# Reading a minibinder interface on primosomal replication protein N

The starting design is a 76-residue helical minibinder that sits against strands and loops of its target, primosomal replication protein N from Burkholderiales.

Target sequence: MPAEASVNELTLSARWVERAALRYTPAGLPALDLTLEHCGEAVEAGKPRKVEMRIRAVAIGPLAQQLLGLPSESPALWSGFLAAARNGKGVVFHITGVSPAASPTST

Starting design: SDYDNYLTEEELFAIFARVAAEQGYSEAEAREIFPAYTQMLLENPGLPDSASKAEIRASQVARIRPWLREWRRRNQ

Backbone model:
């Protein structure tokens, strides 16, 4: 089971919609809590469905400082992994990278 | 909430400013220096996530004190 489930990667098109004040981990690293909102469409059982949801996220280290400078609500491609929340309620998206969303050059 | 042993920026700055005052810096000077200290923390992580808040505060005092002395030496 652990060997077959060694992959834990999420890539998500989203915009941040909430951003907490910066905090510092016991190690002294900056930590930034975010809420990301995804709006898109997926195929499930051969049928398209619209997906709209919010997910809790955290960035730790240099990325946390970088994200303080990111304009609010700008669409981006977020990458990272999922982990259980420390309080045991749900999951948190641990962000390890952010890149600009692919922008059309016209319309 | 779940990360109640994390320090807020205000809490970390309060520790930093207190140590800076021991070394003769005003609060305004401490505020100007503080970003350099947080940049150093990115490069030199410290305690595990399980550390108590008291341990974290004591660790910060112990780390800030020599760092500020070296910072002053390098920025004279």

All the structures and binding effects here come from computation, and however reasonable they look, none has been measured.

The binder's N-terminal loop runs along a target strand. Binder Y3 hydrogen-bonds through its backbone to target R23, L7 pairs backbones with target Y24, and Y6 lies across target R23 through P26 and A31. Binder D2 and Y3 also reach target R86. From the first two helices, binder E9, L12 and T38 gather around target Y24. Farther along, binder L41, L42, P45, G46 and I56 meet the target stretch from P26 to P30, with L42 extending to target G61, P62 and Q65.

Every mutation is in the binder. Each variant is built on the running best and compared with it, beginning with the starting design.

## N5W and I56L

Q: What happens with N5W in the N-terminal loop and I56L in helix 3?

A: The pair is predicted to weaken binding. Binder N5 only grazes target P26 and R86, while I56 rests against P26. The variant cannot be placed reliably on the target, so its new contacts are unknown. Tryptophan adds bulk and leucine shifts a branch point, and either might disturb the fit.

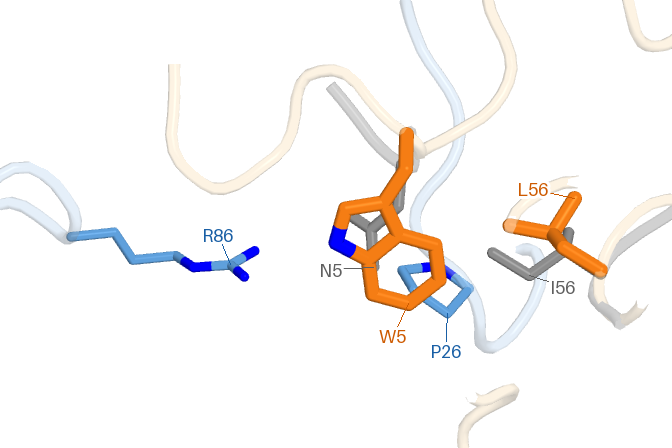
I56L and N5W near target P26 and R86, with the variant laid onto the earlier pose, old side chains gray, new ones orange and target residues blue. These views use one predicted model apiece and draw its polar contacts as dashes; the text goes by what most predictions agree on, which may be fewer bonds.

## L12E

Q: How does L12E, which puts an acid in helix 1, fare?

A: It is predicted to weaken binding. Binder L12 offers a nonpolar surface to target Y24, and with glutamate no dependable pose emerges. A likely reason is that a carboxylate gives up water beside the ring without gaining a partner charge.

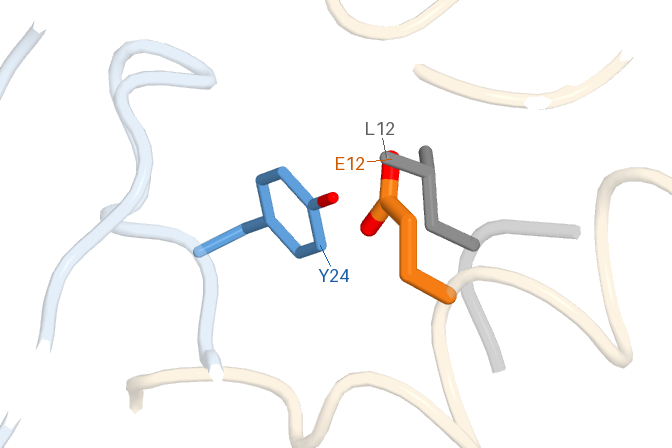
L12E beside target Y24.

## L12Y and I56L

Q: What about L12Y, an aromatic substitution, together with I56L?

A: Binding is predicted to weaken. The original binder residues lean on target Y24 and P26, respectively, but the variant's placement is uncertain. Tyrosine's hydroxyl might be awkward to accommodate, although I56L could equally be responsible.

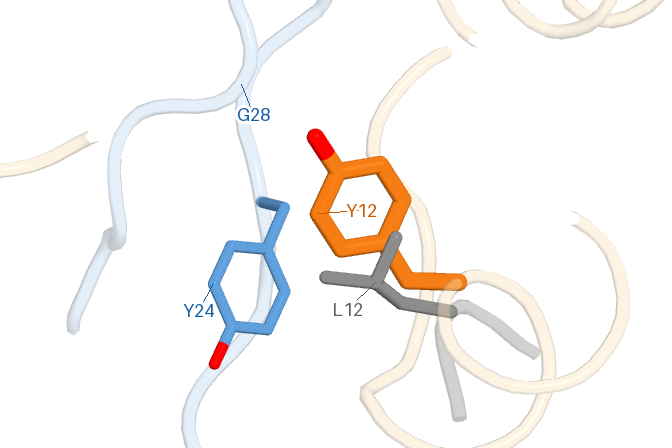
L12Y with target Y24 and G28.

## E9D and T38I

Q: E9D shortens an acid in helix 1, and T38I removes a hydroxyl in helix 2. What follows?

A: Together they are predicted to weaken binding. Binder E9 and T38 both touch target Y24, so the surroundings of that ring change in two places at once. With no trustworthy pose, the effect cannot be traced to either mutation.

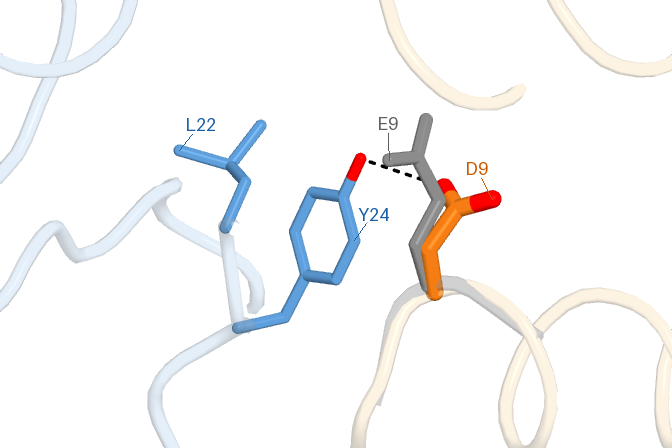
E9D with target L22 and Y24.

## S50E

Q: What does S50E do in the loop before helix 3?

A: Predicted binding stays about the same. Binder S50 has no lasting contact with the target, so there may be little to lose here. The variant's pose is uncertain, however, and gives no evidence that glutamate finds a partner.

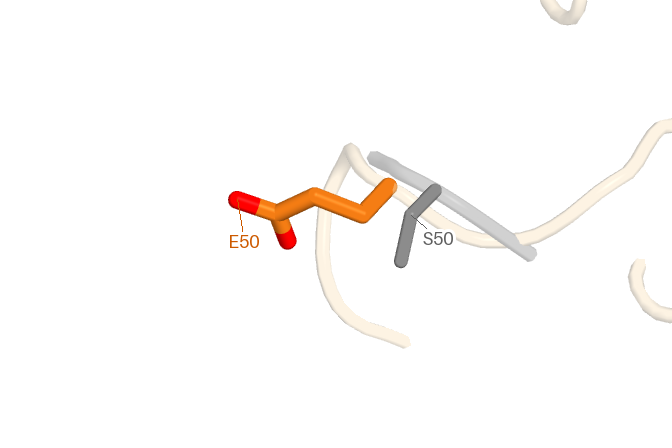
S50E, with no target residue near enough to draw.

## G46F

Q: How does the same loop respond when G46F gives glycine a ring?

A: The mutation is predicted to leave binding essentially unchanged. Binder G46 makes a backbone hydrogen bond with target A27, whereas F46 lies against that residue. A nonpolar contact may roughly compensate for the lost bond.

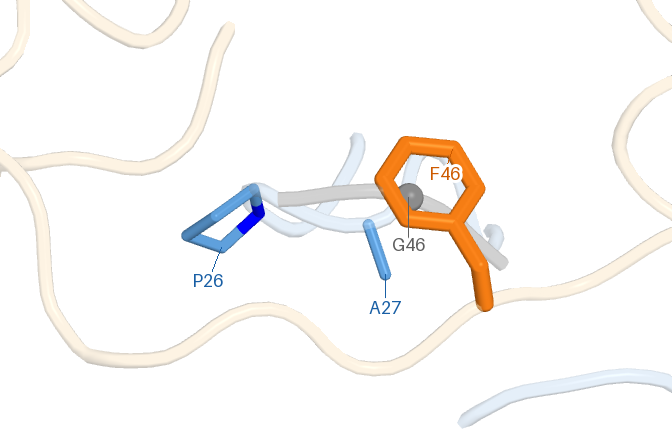
G46F beside target P26 and A27.

## E9T and L12F

Q: What comes of combining E9T and L12F in helix 1?

A: This variant is predicted to strengthen binding and becomes the running best. Binder T9 keeps the contact that E9 has with target Y24 and adds a hydrogen bond to the backbone of target L22. F12, like the leucine it replaces, rests on Y24.

Threonine's hydroxyl can donate a hydrogen bond, which a charged glutamate cannot, and phenylalanine offers a broad nonpolar face. Both are plausible contributors, and both are carried forward.

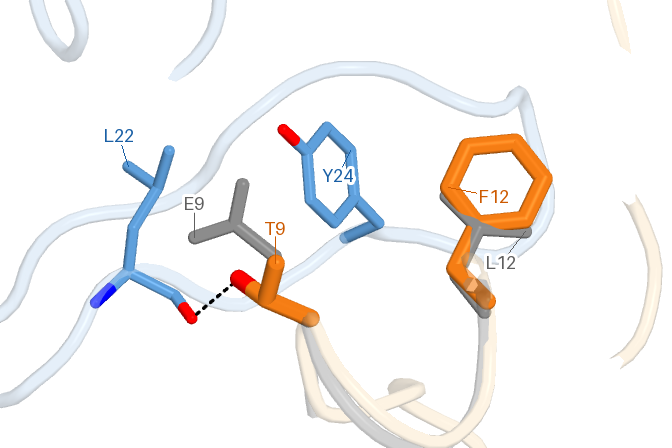
E9T and L12F with target L22 and Y24.

## D2W and I56V

Q: Suppose D2W enlarges a residue near the N-terminus while I56V trims one in helix 3. What results?

A: Little change in binding is predicted. Binder D2 touches target R86 and hydrogen-bonds to the backbones of R86 and N87. W2 instead contacts target D33, L34, R56, A57 and V92, bonding to the backbones of L34 and A57. Binder Y3 gains contacts with target A85 and V92 and a hydrogen bond to H94, while V56 stays on target P26.

The N-terminus appears to trade one anchorage for another. New contacts have to be weighed against those they replace.

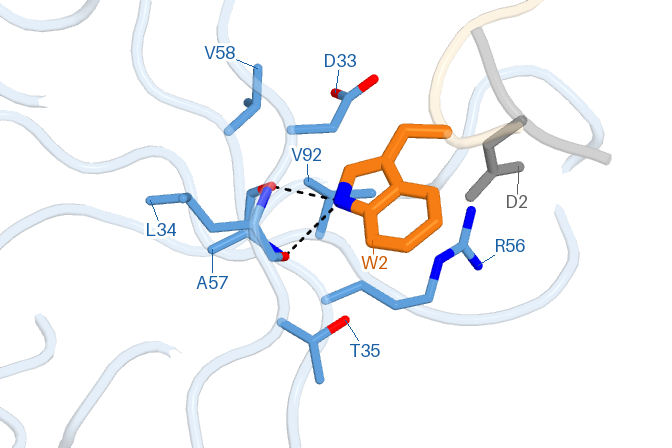
D2W with target D33, L34, T35, R56, A57, V58 and V92, the old binder laid onto the new pose.

## G46L and D49N

Q: Where do two loop mutations, G46L and D49N, lead?

A: They are predicted to weaken binding. In the running best, binder G46 only brushes target A27, while D49 forms a salt bridge with target R86. Neutral asparagine cannot preserve that charge pairing. Since position 46 has accepted phenylalanine, the lost charge is a reasonable suspect, but the pose is unresolved and leucine may also matter.

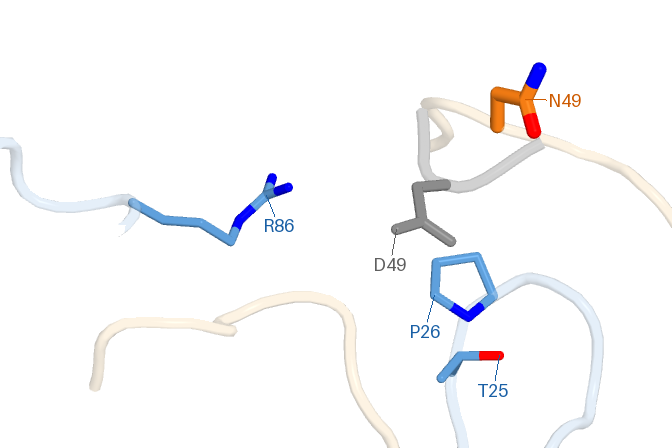
D49N with target T25, P26 and R86.

## Q39R and A51M

Q: What is the effect of Q39R in helix 2 with A51M in the following loop?

A: The combination is predicted to weaken binding. Binder Q39 has only a glancing contact with target Q65, as A51 does with target P26. Longer side chains could in principle reach further, but the variant finds no reliable placement, and the contacts do not explain why.

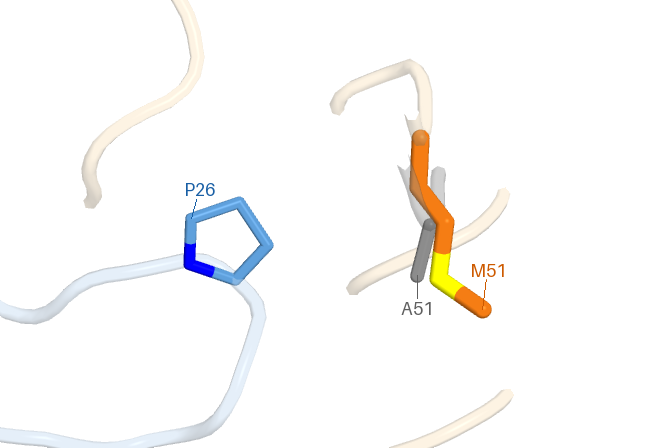
A51M beside target P26.

## Y3K and F12M

Q: Y3K and F12M replace two rings with flexible chains. How does the design respond?

A: Its predicted binding is about level with the running best. Binder Y3 has a backbone hydrogen bond to target R23 and lies against R86, whereas K3 merely skims R86. M12 maintains the contact with target Y24. This suggests that position 12 can work with a nonpolar side chain that is not aromatic.

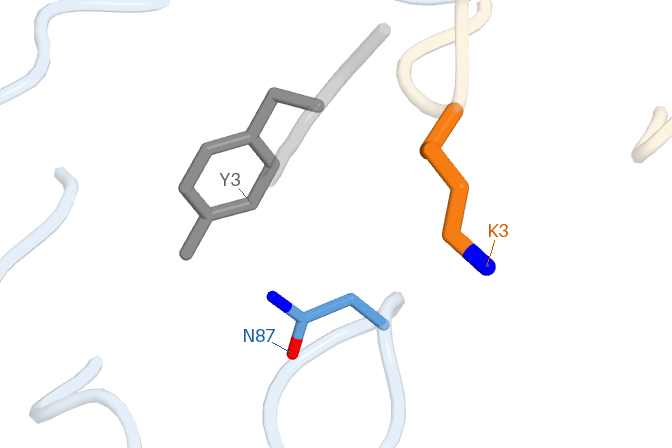
Y3K with target N87, the old binder laid onto the new pose.

## L42M

Q: What does L42M do just after helix 2?

A: It makes no appreciable difference to predicted binding. Binder L42 sits against target P30, G61 and P62. Methionine keeps P30 and P62 and exchanges G61 for Q65, so similarly sized nonpolar side chains seem to serve this patch about equally.

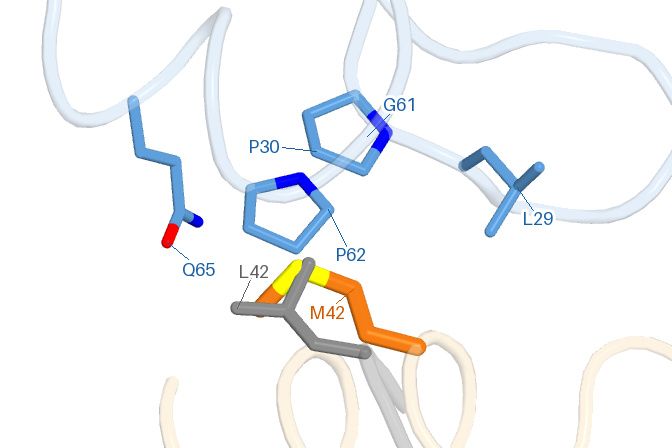
L42M with target L29, P30, G61, P62 and Q65.

## L41A and I56T

Q: How do L41A, after helix 2, and I56T, in helix 3, work out?

A: The two are predicted to strengthen binding, and both enter the running best. Binder L41 presses on target G28, whereas A41 just brushes L29. T56 retains the contact with target P26, and binder A51 now settles against that proline too.

Smaller side chains may let the binder close around this target loop more comfortably. Threonine also keeps isoleucine's branching near the backbone. Neither mutation is tested alone, so the credit belongs to the pair.

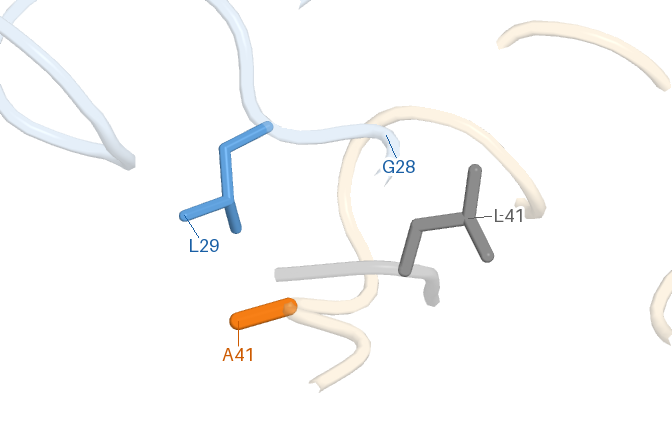
L41A beside target G28 and L29.

## Y3R

Q: What happens when Y3R places arginine in the N-terminal loop?

A: Y3R is predicted to strengthen binding and is carried forward in the running best. Like Y3, binder R3 hydrogen-bonds through its backbone to target R23. Its side chain leaves target R86, forms a salt bridge with D33 and lies against V58. Binder D2 also gains a backbone hydrogen bond to target R23.

These gains apparently outweigh having R3 near the positive charge of target R23. Lysine makes no such bridge in the Y3K and F12M variant, so arginine's reach and broad hydrogen-bonding head may matter as well as its charge.

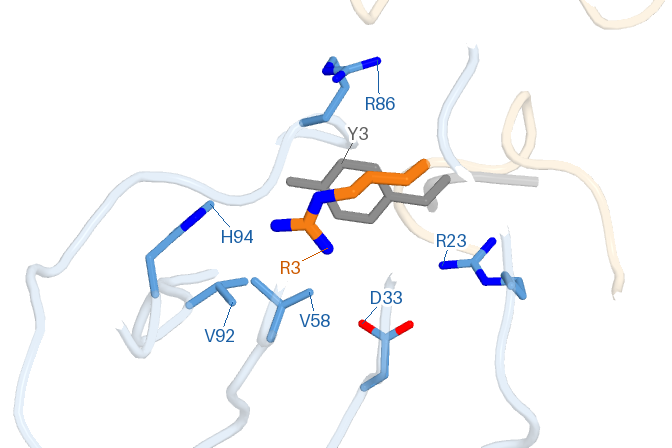
Y3R with target R23, D33, V58, R86, V92 and H94.

## Q60W

Q: How does Q60W, a large ring in helix 3, perform?

A: It is predicted to weaken binding. Binder Q60 lightly touches target P26, A27 and G28. W60 hydrogen-bonds to the backbone of P26 and lies against A27 and G28, but binder R63 loses its hydrogen bond to the backbone of A27. The ring may displace an interaction worth more than those it adds.

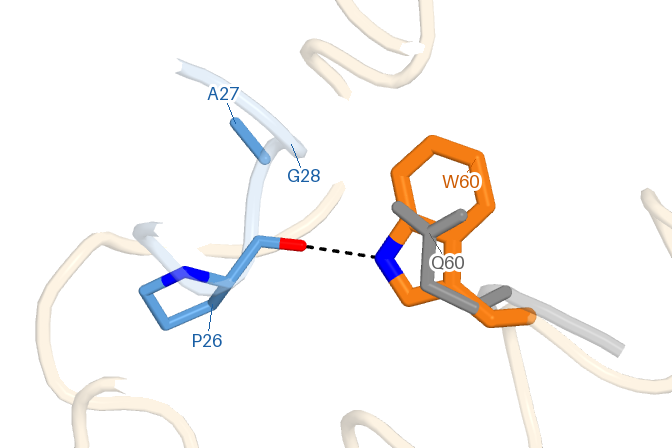
Q60W with target P26, A27 and G28.

## V19I and Q60W

Q: And when Q60W is accompanied by V19I in helix 1?

A: This pairing is also predicted to weaken binding. Neither valine nor isoleucine at binder position 19 holds a contact with the target. W60 again bonds to the backbone of target P26 and touches G28, and binder L42 gains contact with target L29. Yet binder R63 again loses its bond to target A27, and D2 loses its backbone bond to target R23. The recurring R63 loss supports the idea that tryptophan interferes here.

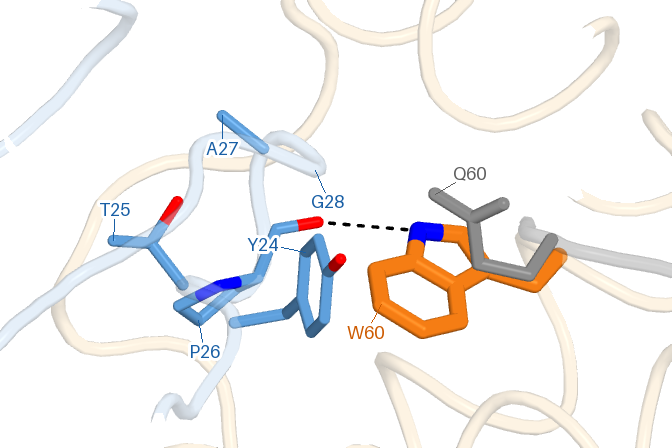
Q60W with target Y24, T25, P26, A27 and G28.

## N44L

Q: What follows from N44L, which makes a loop residue nonpolar?

A: Binding is predicted to remain much as it is. Binder N44 is only marginally in contact with target A27, and L44 makes no persistent target contact. Leucine presumably adds little because it has no target surface to cover.

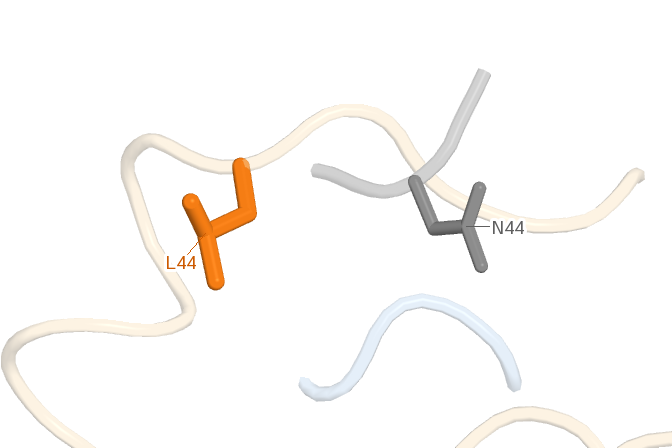
N44L, with the old binder laid onto the new pose and no target residue close enough to draw.

## R3Y and T9E

Q: R3Y and T9E restore two starting residues. What is the result?

A: Reverting them is predicted to weaken binding. Binder Y3 returns to target R86 and keeps the backbone bond to R23, but gives up the D33 salt bridge and the V58 contact. E9 still touches target Y24 but lacks threonine's bond to L22. Binder D2 loses its backbone bond to target R23 as well. A new contact between binder A41 and target G28 apparently cannot offset these losses.

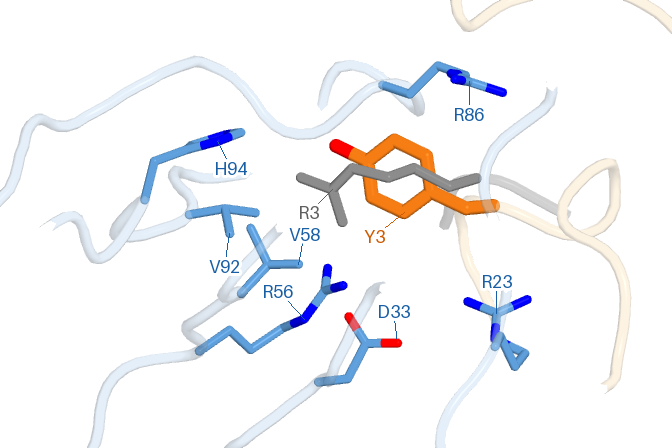
R3Y with target R23, D33, R56, V58, R86, V92 and H94.

## Y6F and T9E

Q: What if T9E comes with Y6F, which removes a hydroxyl from the N-terminal loop?

A: The variant is predicted to weaken binding. Binder F6 covers the same target residues as Y6, namely R23 through P26 and A31, while E9 again lacks the bond to target L22. Binder D2 loses its backbone bond to target R23 and its contact with N87. Binder R3 moves away from the charge of target R23 and touches R86.

The missing L22 bond, common to both T9E variants, suggests that threonine matters, although a role for the Y6 hydroxyl cannot be excluded.

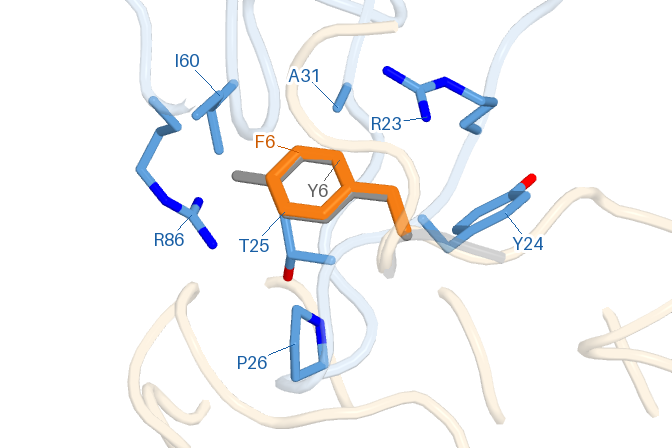
Y6F with target R23, Y24, T25, P26, A31, I60 and R86.

## The overall best design

The best design is the variant that introduces Y3R, and it also carries E9T, L12F, L41A and I56T. It is predicted to bind far more strongly than the starting design, and its interface is modelled with confidence.

Final design: SDRDNYLTTEEFFAIFARVAAEQGYSEAEAREIFPAYTQMALENPGLPDSASKAETRASQVARIRPWLREWRRRNQ

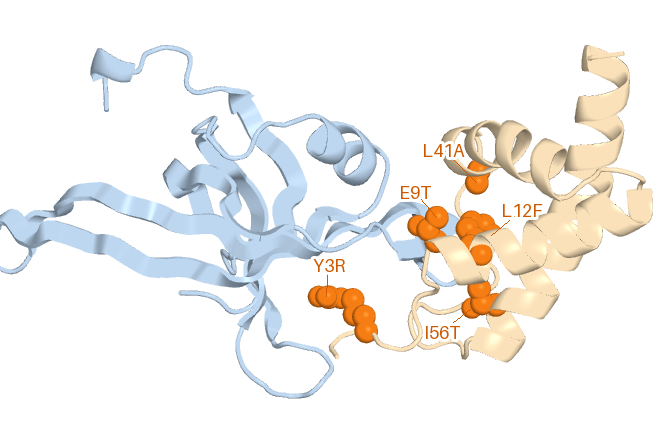
The whole final complex, with the target pale blue, the binder pale orange and side chains that differ from the start as orange spheres.

## What this target wants from a binder

The predictions favor a binder that follows the target strand at R23 and Y24, with backbone hydrogen bonds from binder positions 2, 3 and 7 and the Y6 ring lying across it. At position 3 they favor arginine, which pairs with target D33 and covers V58. Around target Y24, they favor a small hydrogen-bond donor at position 9, where threonine reaches the L22 backbone, and a nonpolar residue at position 12, with T38 alongside.

At the target loop from P26 to G28, the favored arrangement combines compact A41 and T56 with binder L47 and A51 against P26. Binder E43 touches target A27 and L29, and R63 bonds to the A27 backbone. Target R86 is met by two binder acids, D2 through contact and a bond to its backbone, and D49 through a salt bridge.

The predictions argue against glutamate at position 12 and tryptophan at position 60. They more tentatively disfavor leucine at 56, a return to an acid at 9 and loss of the charge at 49, since those mutations come only in pairs. Throughout, they favor side chains that supply a specific partner for the target while leaving the existing hydrogen bonds room to form.